User: The target is a response regulator receiver domain-containing protein from Cytophagales.

Target sequence: MKKKVLYVEDDAINALVMKKLLGTHYDVSHTPDGETCLALLATEPFDMILMDINLGHGQMNGVEILHAIKNNPTTAGITVIAVTSYALPEDEQRFLQEGFSDYLAKPVDRKLLLDTLHQYLG

Starting nanobody binder, numbered sequentially along the chain: DVQLQESGGGSVQAGGSLTLSCTASGLINNNGLLGWYRQAPGKERELIATINKDGREYYKDSVQGRFIITRDNTGDNTKSTVTLQMNRLKPEDTAVYYCNTFDSKTFELTWGQGTRVTVSS

The predicted pose of the binder on its target:
């Protein structure tokens, strides 16, 4: 069975692109916001979450969603990788300090994306 | 507490349409996520559509393009109506459909009693 990856992303075109990039190797699901992400996690298992940090005005951001995931024992062990336009070295360190397992800067290179997921998922 | 009441289930031939409705009351402590799950015979309950307080919609791939979720909140924010317009129904859509709310702080799902949808070939 393919490993299950959840991509949290508010832009539908970005979500489609990610599903196409990963779909031959992984079982990819997509949610457009934090509440839907957390609702899906309450009823389905996932091996990894790719988390866009900025999900739009008035929405939970990726850090808030990460903290909700880490605060629930049933989901706290899931690998969560930040996917973000924030590309400075201090941004990377900040996200790792928040508890993300790793960090991918947008635009995400296809080879780097696949190599990173393989590193965490085997 | 939250009270959920579904209606609109029934039997229909493949290719037909049904509209499910749910009145949700007592939502003051909900951060606004309403949705529909379904449970087909012998299967686990699955999330098929949500709509948040800002109108952002989610659909499971198997229903994308065929189902439309809509939401109408009352002016005092104590009640919402959520609907699921189900078009081009297939026999595999046969299930009990549950309206639900989700509280993202507690990870609690609250369910209605369910409404049965049967799609015959």
């Amino acid at each position: 069975m393919k490993k299950k990856v959840l991509y949290v992303e508010d832009d539908a075109i970005n979500a489609l692109v990610m599903k196409k990039l990963l779909g031959t190797h992984y079982d990819v699901s997509h949610t457009p916001d934090g509440e839907t992400c957390l609702a899906l996690l309450a009823t389905e298992p996932f091996d990894m979450i790719l988390m866009d940090i900025n999900l739009g005005h008035g929405q939970m951001n990726g850090v808030e969603i990460l903290h909700a995931i880490k605060n629930n024992p049933t989901t706290a062990g899931i690998t969560v990788i930040a996917v973000t336009s924030y590309a400075l070295p201090e941004d990377e360190q900040r996200f790792l300090q928040e508890g993300f397992s790793d960090y991918l800067a947008k635009p995400v290179d296809r080879k780097l994306l696949l190599d990173t997921l393989h590193q965490y998922l085997g | 507490d939250v009270q959920l009441q579904e209606s609109g289930g029934g039997s229909v031939q493949a290719g037909g349409s049904l509209t499910l409705s749910c009145t949700a009351s007592g939502l003051i402590n909900n951060n606004g996520l309403l949705g529909w799950y379904r449970q087909a015979p012998g299967k686990e309950r699955e999330l098929i559509a949500t709509i948040n307080k800002d109108g952002r919609e989610y659909y499971k791939d198997s229903v994308q393009g065929r189902f439309i979720i809509t939401r109408d909140n009352t002016g005092d924010n104590t009640k919402s109506t959520v609907t699921l317009q189900m078009n081009r129904l297939k026999p595999e859509d046969t299930a009990v459909y549950y309206c639900n709310t989700f509280d993202s702080k507690t990870f609690e799902l609250t369910w209605g009693q369910g409404t049965r949808v049967t799609v015959s070939s």

All structures and binding effects discussed here are computed, and none is measured.

Does S104A bring about stronger binding than that of the starting design?

Expert: Yes, stronger binding is predicted, and this design becomes the current lead. In the binder's CDR3, serine and alanine alike only graze target E35, L38 and M60, but binder F107 now also rests against target A42. Dropping the hydroxyl may suit this partly nonpolar patch and help the loop settle.

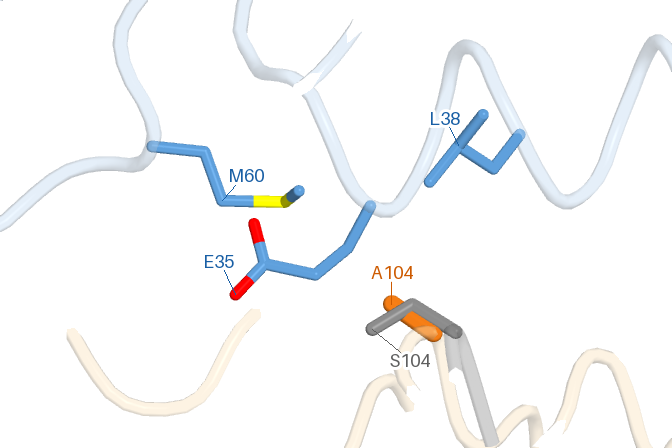
Close-up of S104A beside target E35, L38 and M60, with the old side chain gray, the new one orange and target residues blue. Each close-up shows one of several predicted models, with close polar atoms joined by dashes; the text goes by what most predictions agree on, which may be fewer bonds.

User: What does N29G do to the binder's affinity for the target?

Expert: Nothing meaningful; predicted affinity holds steady, and the current lead stays. This CDR1 position makes no lasting contact with the target as either asparagine or glycine, so there is apparently little to lose.

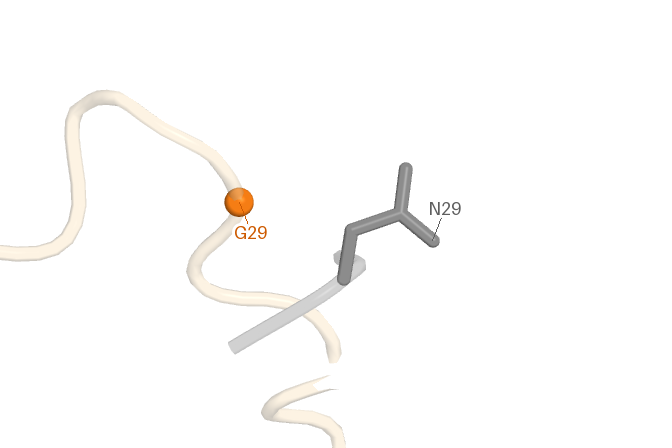
Close-up of N29G, with no target residue near enough to draw.

User: Does Y58Q render the binder less effective at binding the target?

Expert: Yes, far less effective in the predictions, so it is dropped. The CDR2 tyrosine lies against target H30, T31, P32 and T36, whereas the glutamine variant cannot be placed reliably on the target. A flat aromatic ring suits packing against proline and threonine, and a flexible polar chain probably cannot cover the same surface.

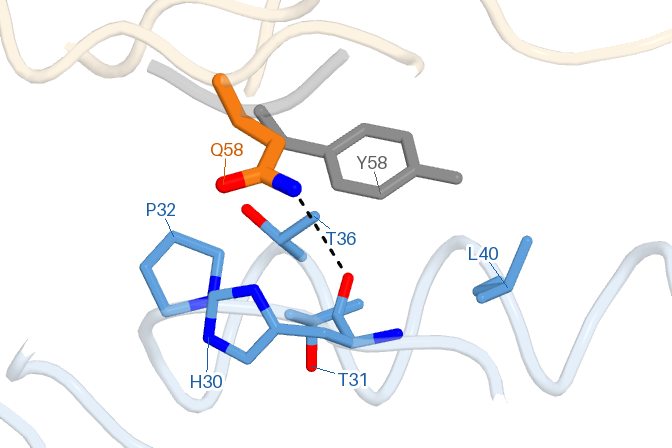
Close-up of Y58Q with target H30, T31, P32, T36 and L40.

User: Is binding to the target diminished in the K53H variant?

Expert: No, predicted binding is about the same, and the current lead stands. The CDR2 lysine only brushes target G58, while histidine hydrogen-bonds to target E35 and the G58 backbone. Meanwhile, binder Y37 loses its hydrogen bond to the backbone of target A39, which may offset the gain.

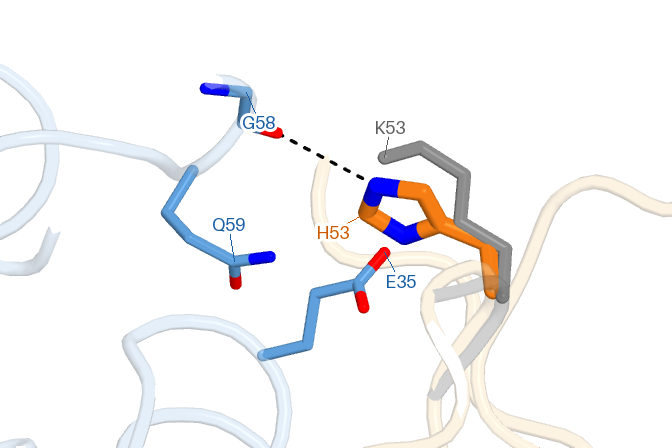
Close-up of K53H with target E35, G58 and Q59.

User: Would L109Q strengthen how the binder grips the target?

Expert: Yes, it strengthens predicted binding, making S104A/L109Q the current lead. The CDR3 leucine skims target A42 and T43, and glutamine has no lasting contact. Elsewhere, binder R56 gains a salt bridge to target D10, and binder A104 settles against target E35. Binder Y37 loses its bond to the target A39 backbone, and binder F107 leaves target A42. The benefit seems indirect, perhaps a small shift in how the binder sits.

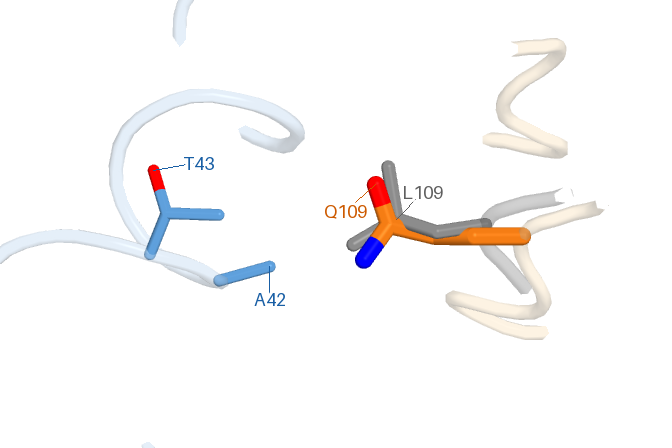
Close-up of L109Q with target A42 and T43.

User: Consider R56S/Y58R. Does it raise, lower, or preserve binding to the target?

Expert: It lowers predicted binding sharply and is not kept. In the current lead's CDR2, R56 pairs with target D10, hydrogen-bonds to the backbone of target P32 and L55, and leans on target Q59. Binder Y58 covers target T31, P32 and T36. The variant has no dependable modelled placement. Serine is probably too short to replace arginine, and the ring is gone again, but the two effects cannot be separated.

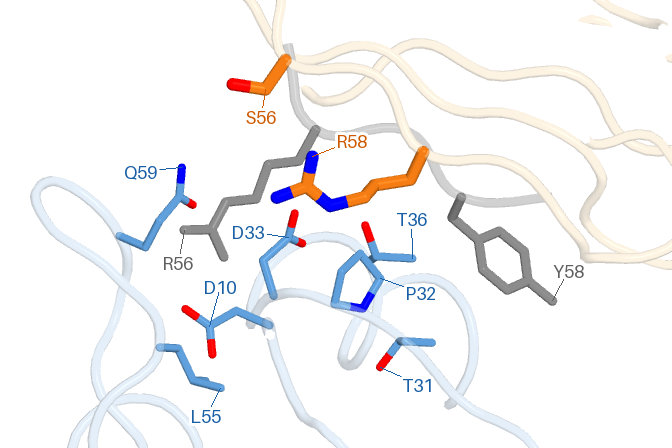
Close-up of R56S/Y58R with target D10, T31, P32, D33, T36, L55 and Q59.

User: Does N31K/E57T give stronger binding than the current lead?

Expert: No; predicted binding roughly matches the current lead, which stays. Binder position 31 in CDR1 has no stable target contact either way, and position 57 in CDR2 remains at the fringe of target P32. Binder N52 loses its packing with target D33, and binder R56 its salt bridge to target D10, at no evident cost.

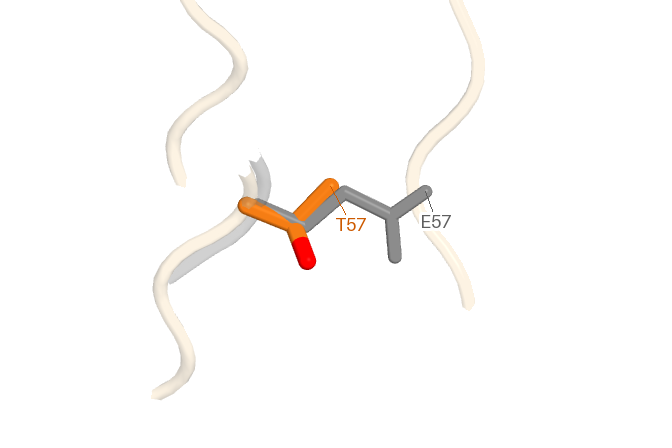
Close-up of E57T, with no target residue within drawing range.

User: What does G32P/D54G do to affinity?

Expert: It raises predicted affinity, and both mutations join the current lead. Binder position 32 in CDR1 has no steady contact before or after. In CDR2, glycine gives up the aspartate's hydrogen bond to target Q59, but binder N52 gains one to target E35, and binder R56 presses against target P32. Binder T50 and A104 lose packing with target T36 and E35, respectively, and the salt bridge from binder R56 to target D10 goes.

Proline may stiffen CDR1, while glycine may ease the CDR2 turn and removes a negative charge near an acidic surface. Neither mutation can take the credit alone.

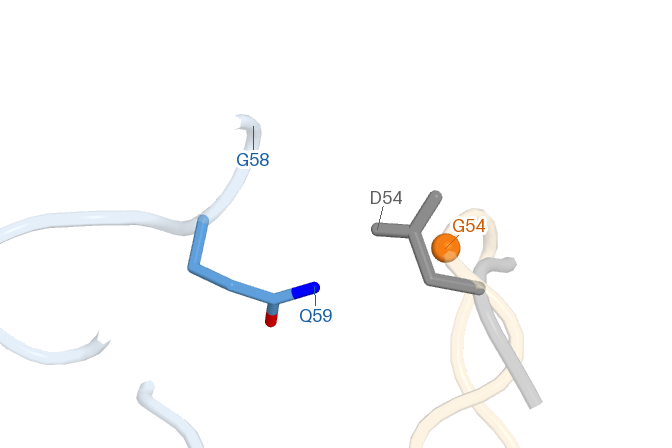
Close-up of D54G with target G58 and Q59.

User: Does L33I/F102L make the binder less effective?

Expert: Yes, much less effective by prediction, so the current lead stays. In CDR1, isoleucine keeps the leucine's contact with target E35 and adds target T36. In CDR3, leucine meets target L38 and A39 as phenylalanine does. Binder Y37 and L47 gain contacts with target A39, but binder N52 loses its bond to target E35. Altered branching or the missing ring could spoil the fit, and this design cannot say which.

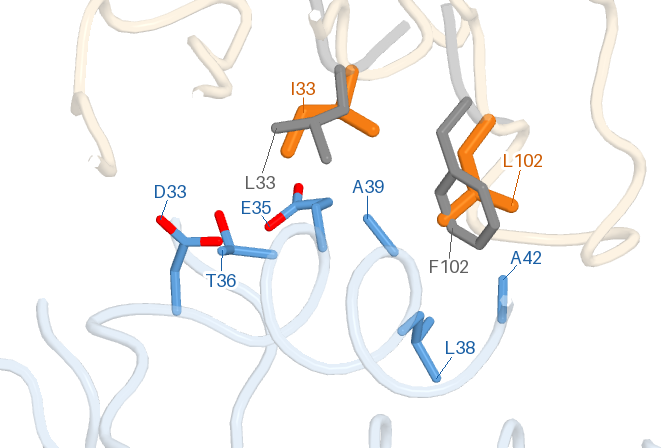
Close-up of L33I/F102L with target D33, E35, T36, L38, A39 and A42.

User: Is binding diminished in the L33V variant?

Expert: Yes, predicted binding is greatly diminished, and the mutation is dropped. Valine still touches target E35, as leucine does, so the contacts don't explain the loss. Valine and isoleucine both branch right beside the backbone, which may fit this position poorly. L33I could therefore account for the previous loss, though F102L may contribute.

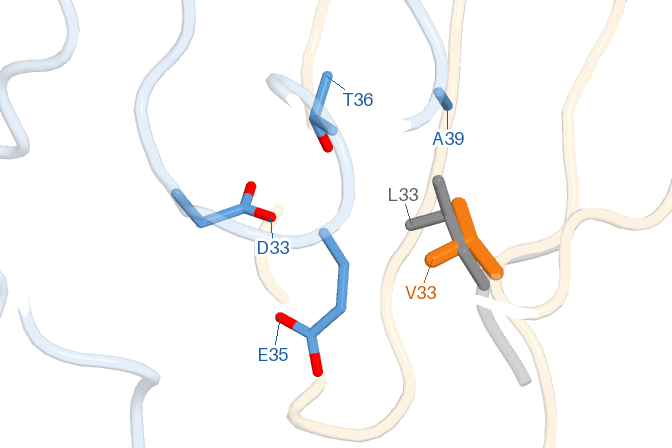
Close-up of L33V with target D33, E35, T36 and A39.

User: Would D103N strengthen the binder's grip?

Expert: No, predicted binding stays roughly where it is, and so does the current lead. Neither side chain at this CDR3 position engages the target steadily, so the charge here seems to matter little.

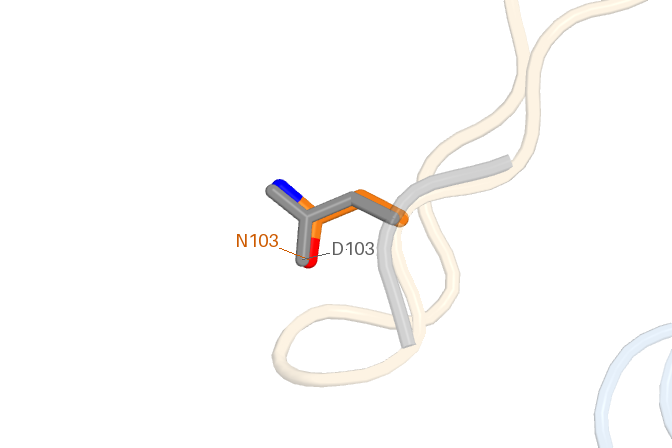
Close-up of D103N, with no target residue close enough to show.

User: Consider L33Y. Does it raise, lower, or preserve binding?

Expert: It lowers predicted binding severely and is set aside. Leucine sits against target E35, but the tyrosine variant yields no trustworthy arrangement of the complex. With both smaller and larger residues faring badly, this position probably needs a close match in shape.

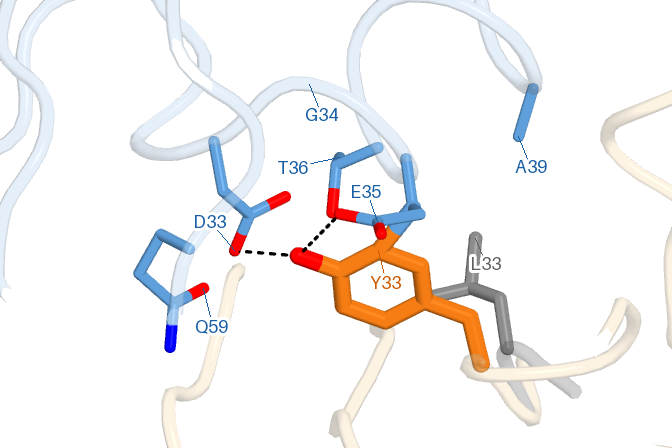
Close-up of L33Y with target D33, G34, E35, T36, A39 and Q59.

User: Does N52L bring about stronger binding than the current lead's?

Expert: No, predicted binding weakens greatly, and asparagine stays. In CDR2 it hydrogen-bonds to target E35 and Q59, whereas leucine merely lies against target D33 and E35. A greasy side chain among these carboxylates likely leaves polar groups without partners. Renewed contacts from binder R56 to target D10 and from binder F107 to target A68 do not make up for it.

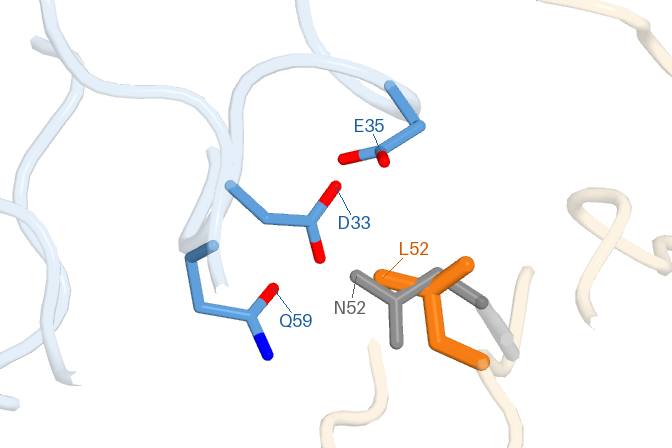
Close-up of N52L with target D33, E35 and Q59.

User: What does F107L do to affinity for the target?

Expert: Nothing meaningful is predicted, so the current lead keeps phenylalanine. This CDR3 ring touches target L38 and N72, and leucine retains only N72. Binder R56 regains its salt bridge to target D10, and binder A104 its contact with target E35. These may compensate, or the ring may simply be dispensable.

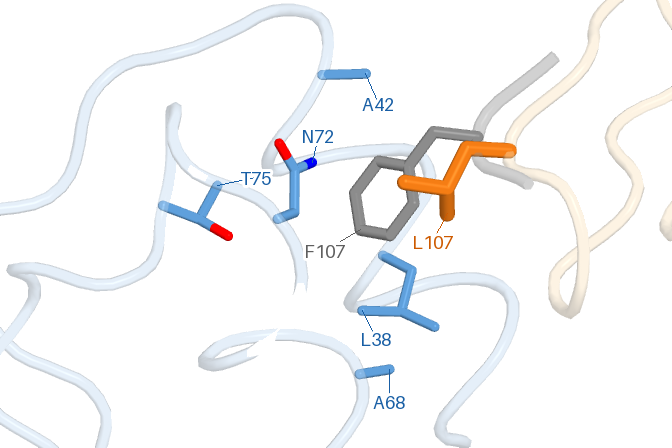
Close-up of F107L with target L38, A42, A68, N72 and T75.

User: Does L33M/F107L render the binder less effective?

Expert: Yes, it is predicted to be less effective and is not carried forward. Methionine keeps the contact with target E35 and reaches target T36, while binder L107 again lets go of target L38. Binder L47 and A104 gain contacts with target A39 and E35, respectively. Since F107L alone changes little, L33M is the likelier cause, again suggesting that leucine's shape matters more than added contact.

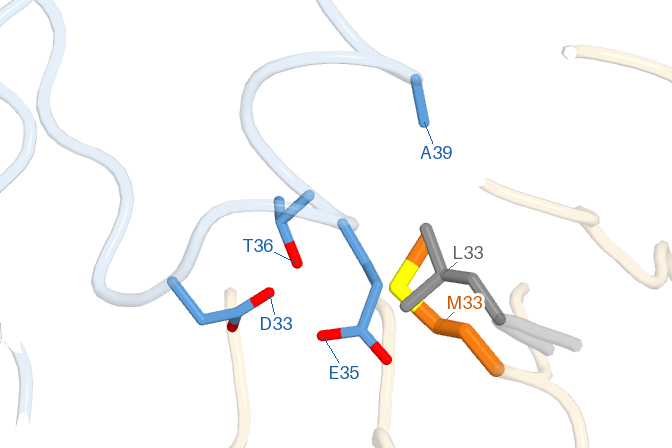
Close-up of L33M with target D33, E35, T36 and A39.

User: Is binding diminished in the G54D/E57T variant?

Expert: Yes, predicted binding is diminished, and the current lead holds. Aspartate restores the hydrogen bond to target Q59, and binder position 57 still only grazes target P32. Binder L47, K53 and A104 gain contacts with target A39, G58 and E35, respectively, yet binder N52 loses its bond to target E35. E57T is tolerated alongside N31K on an earlier lead, so suspicion falls on G54D.

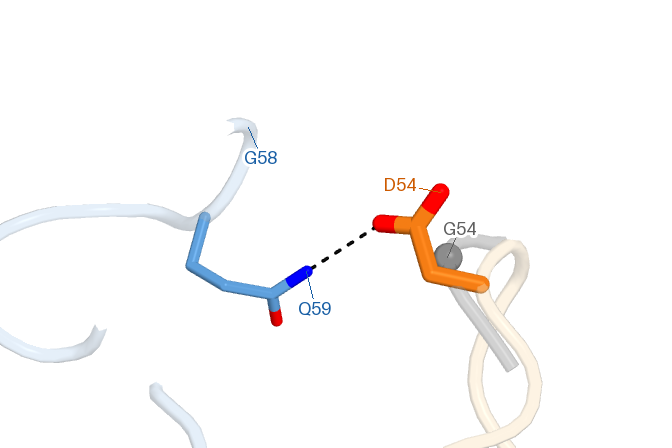
Close-up of G54D with target G58 and Q59.

User: Would Y58W strengthen how the binder grips the target?

Expert: No, the modelled grip is about the same, so tyrosine stays. Tryptophan keeps the contacts with target T31, P32 and T36, reaches target L40, and hydrogen-bonds to the backbone of target H30. Binder L47 also meets target A39. Set against glutamine, this suggests that an aromatic face is what counts, with little return on extra size.

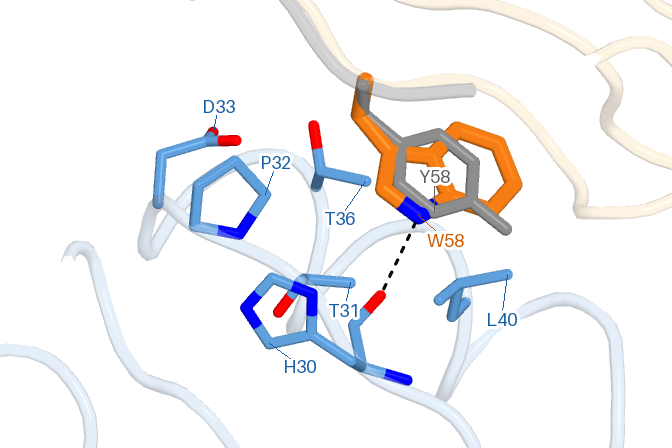
Close-up of Y58W with target H30, T31, P32, D33, T36 and L40.

User: Consider N31R/G54D. Does it raise, lower, or preserve binding?

Expert: It lowers predicted binding and is not kept. Binder position 31 still has no lasting contact, and aspartate again bonds to target Q59. Binder K53 and A104 gain contacts with target G58 and E35, respectively, but binder R56 loses its packing with target P32, and binder N52 its bond to target E35. That bond disappears in both G54D designs, suggesting that glycine helps position N52, although G54D never appears alone.

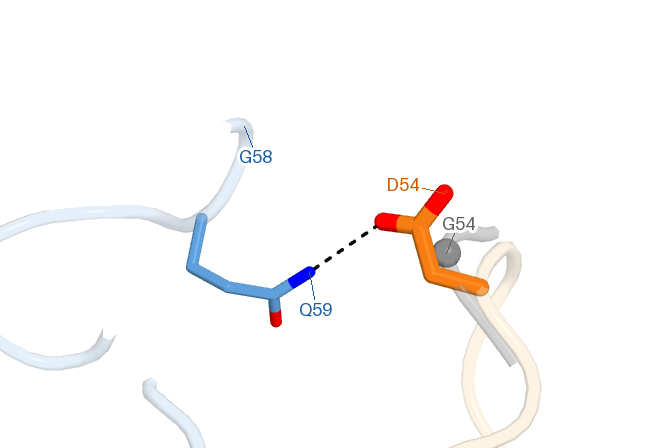
Close-up of G54D beside target G58 and Q59.

User: Which design is best overall?

Expert: The current lead, G32P/D54G/S104A/L109Q, which is predicted to bind far better than the starting design and has a confidently modelled interface.

Final sequence: DVQLQESGGGSVQAGGSLTLSCTASGLINNNPLLGWYRQAPGKERELIATINKGGREYYKDSVQGRFIITRDNTGDNTKSTVTLQMNRLKPEDTAVYYCNTFDAKTFEQTWGQGTRVTVSS

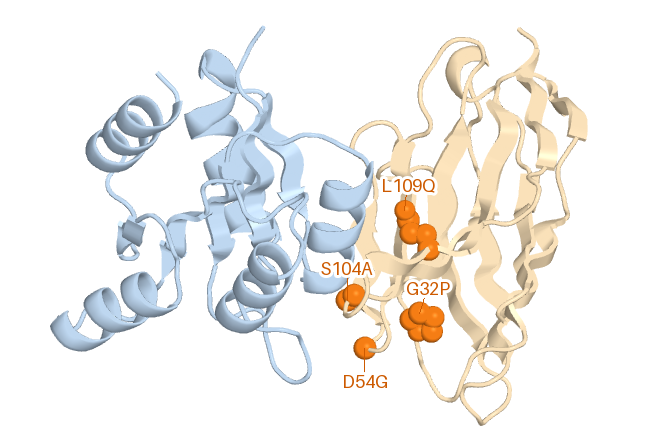
The whole final complex, with the target pale blue, the binder pale orange and the side chains that differ from the start as orange spheres.

User: What does this target want from a binder?

Expert: The predictions favor leucine at binder position 33 against target E35, asparagine at 52 bonding to target E35 and Q59, and an aromatic ring at 58 over target T31, P32 and T36. Binder R56 is worth keeping for its bonds to the backbone of target P32 and L55, though it is never changed alone. In CDR3, F102 covers target L38 and A39, while position 107 accepts phenylalanine or leucine near target N72. Binder Y37, L47, T50 and D61 meet target T43, L40, T36 and K19, respectively, but their importance is untested.

Around this core, the predictions favor alanine at binder position 104, glutamine at 109, and proline at 32 together with glycine at 54. They argue against reshaping L33, putting a greasy residue at 52, losing the ring at 58 and, less certainly, restoring aspartate at 54. Added contacts alone are a poor guide, and preserving the fit around target P32, E35 and Q59 appears to matter more.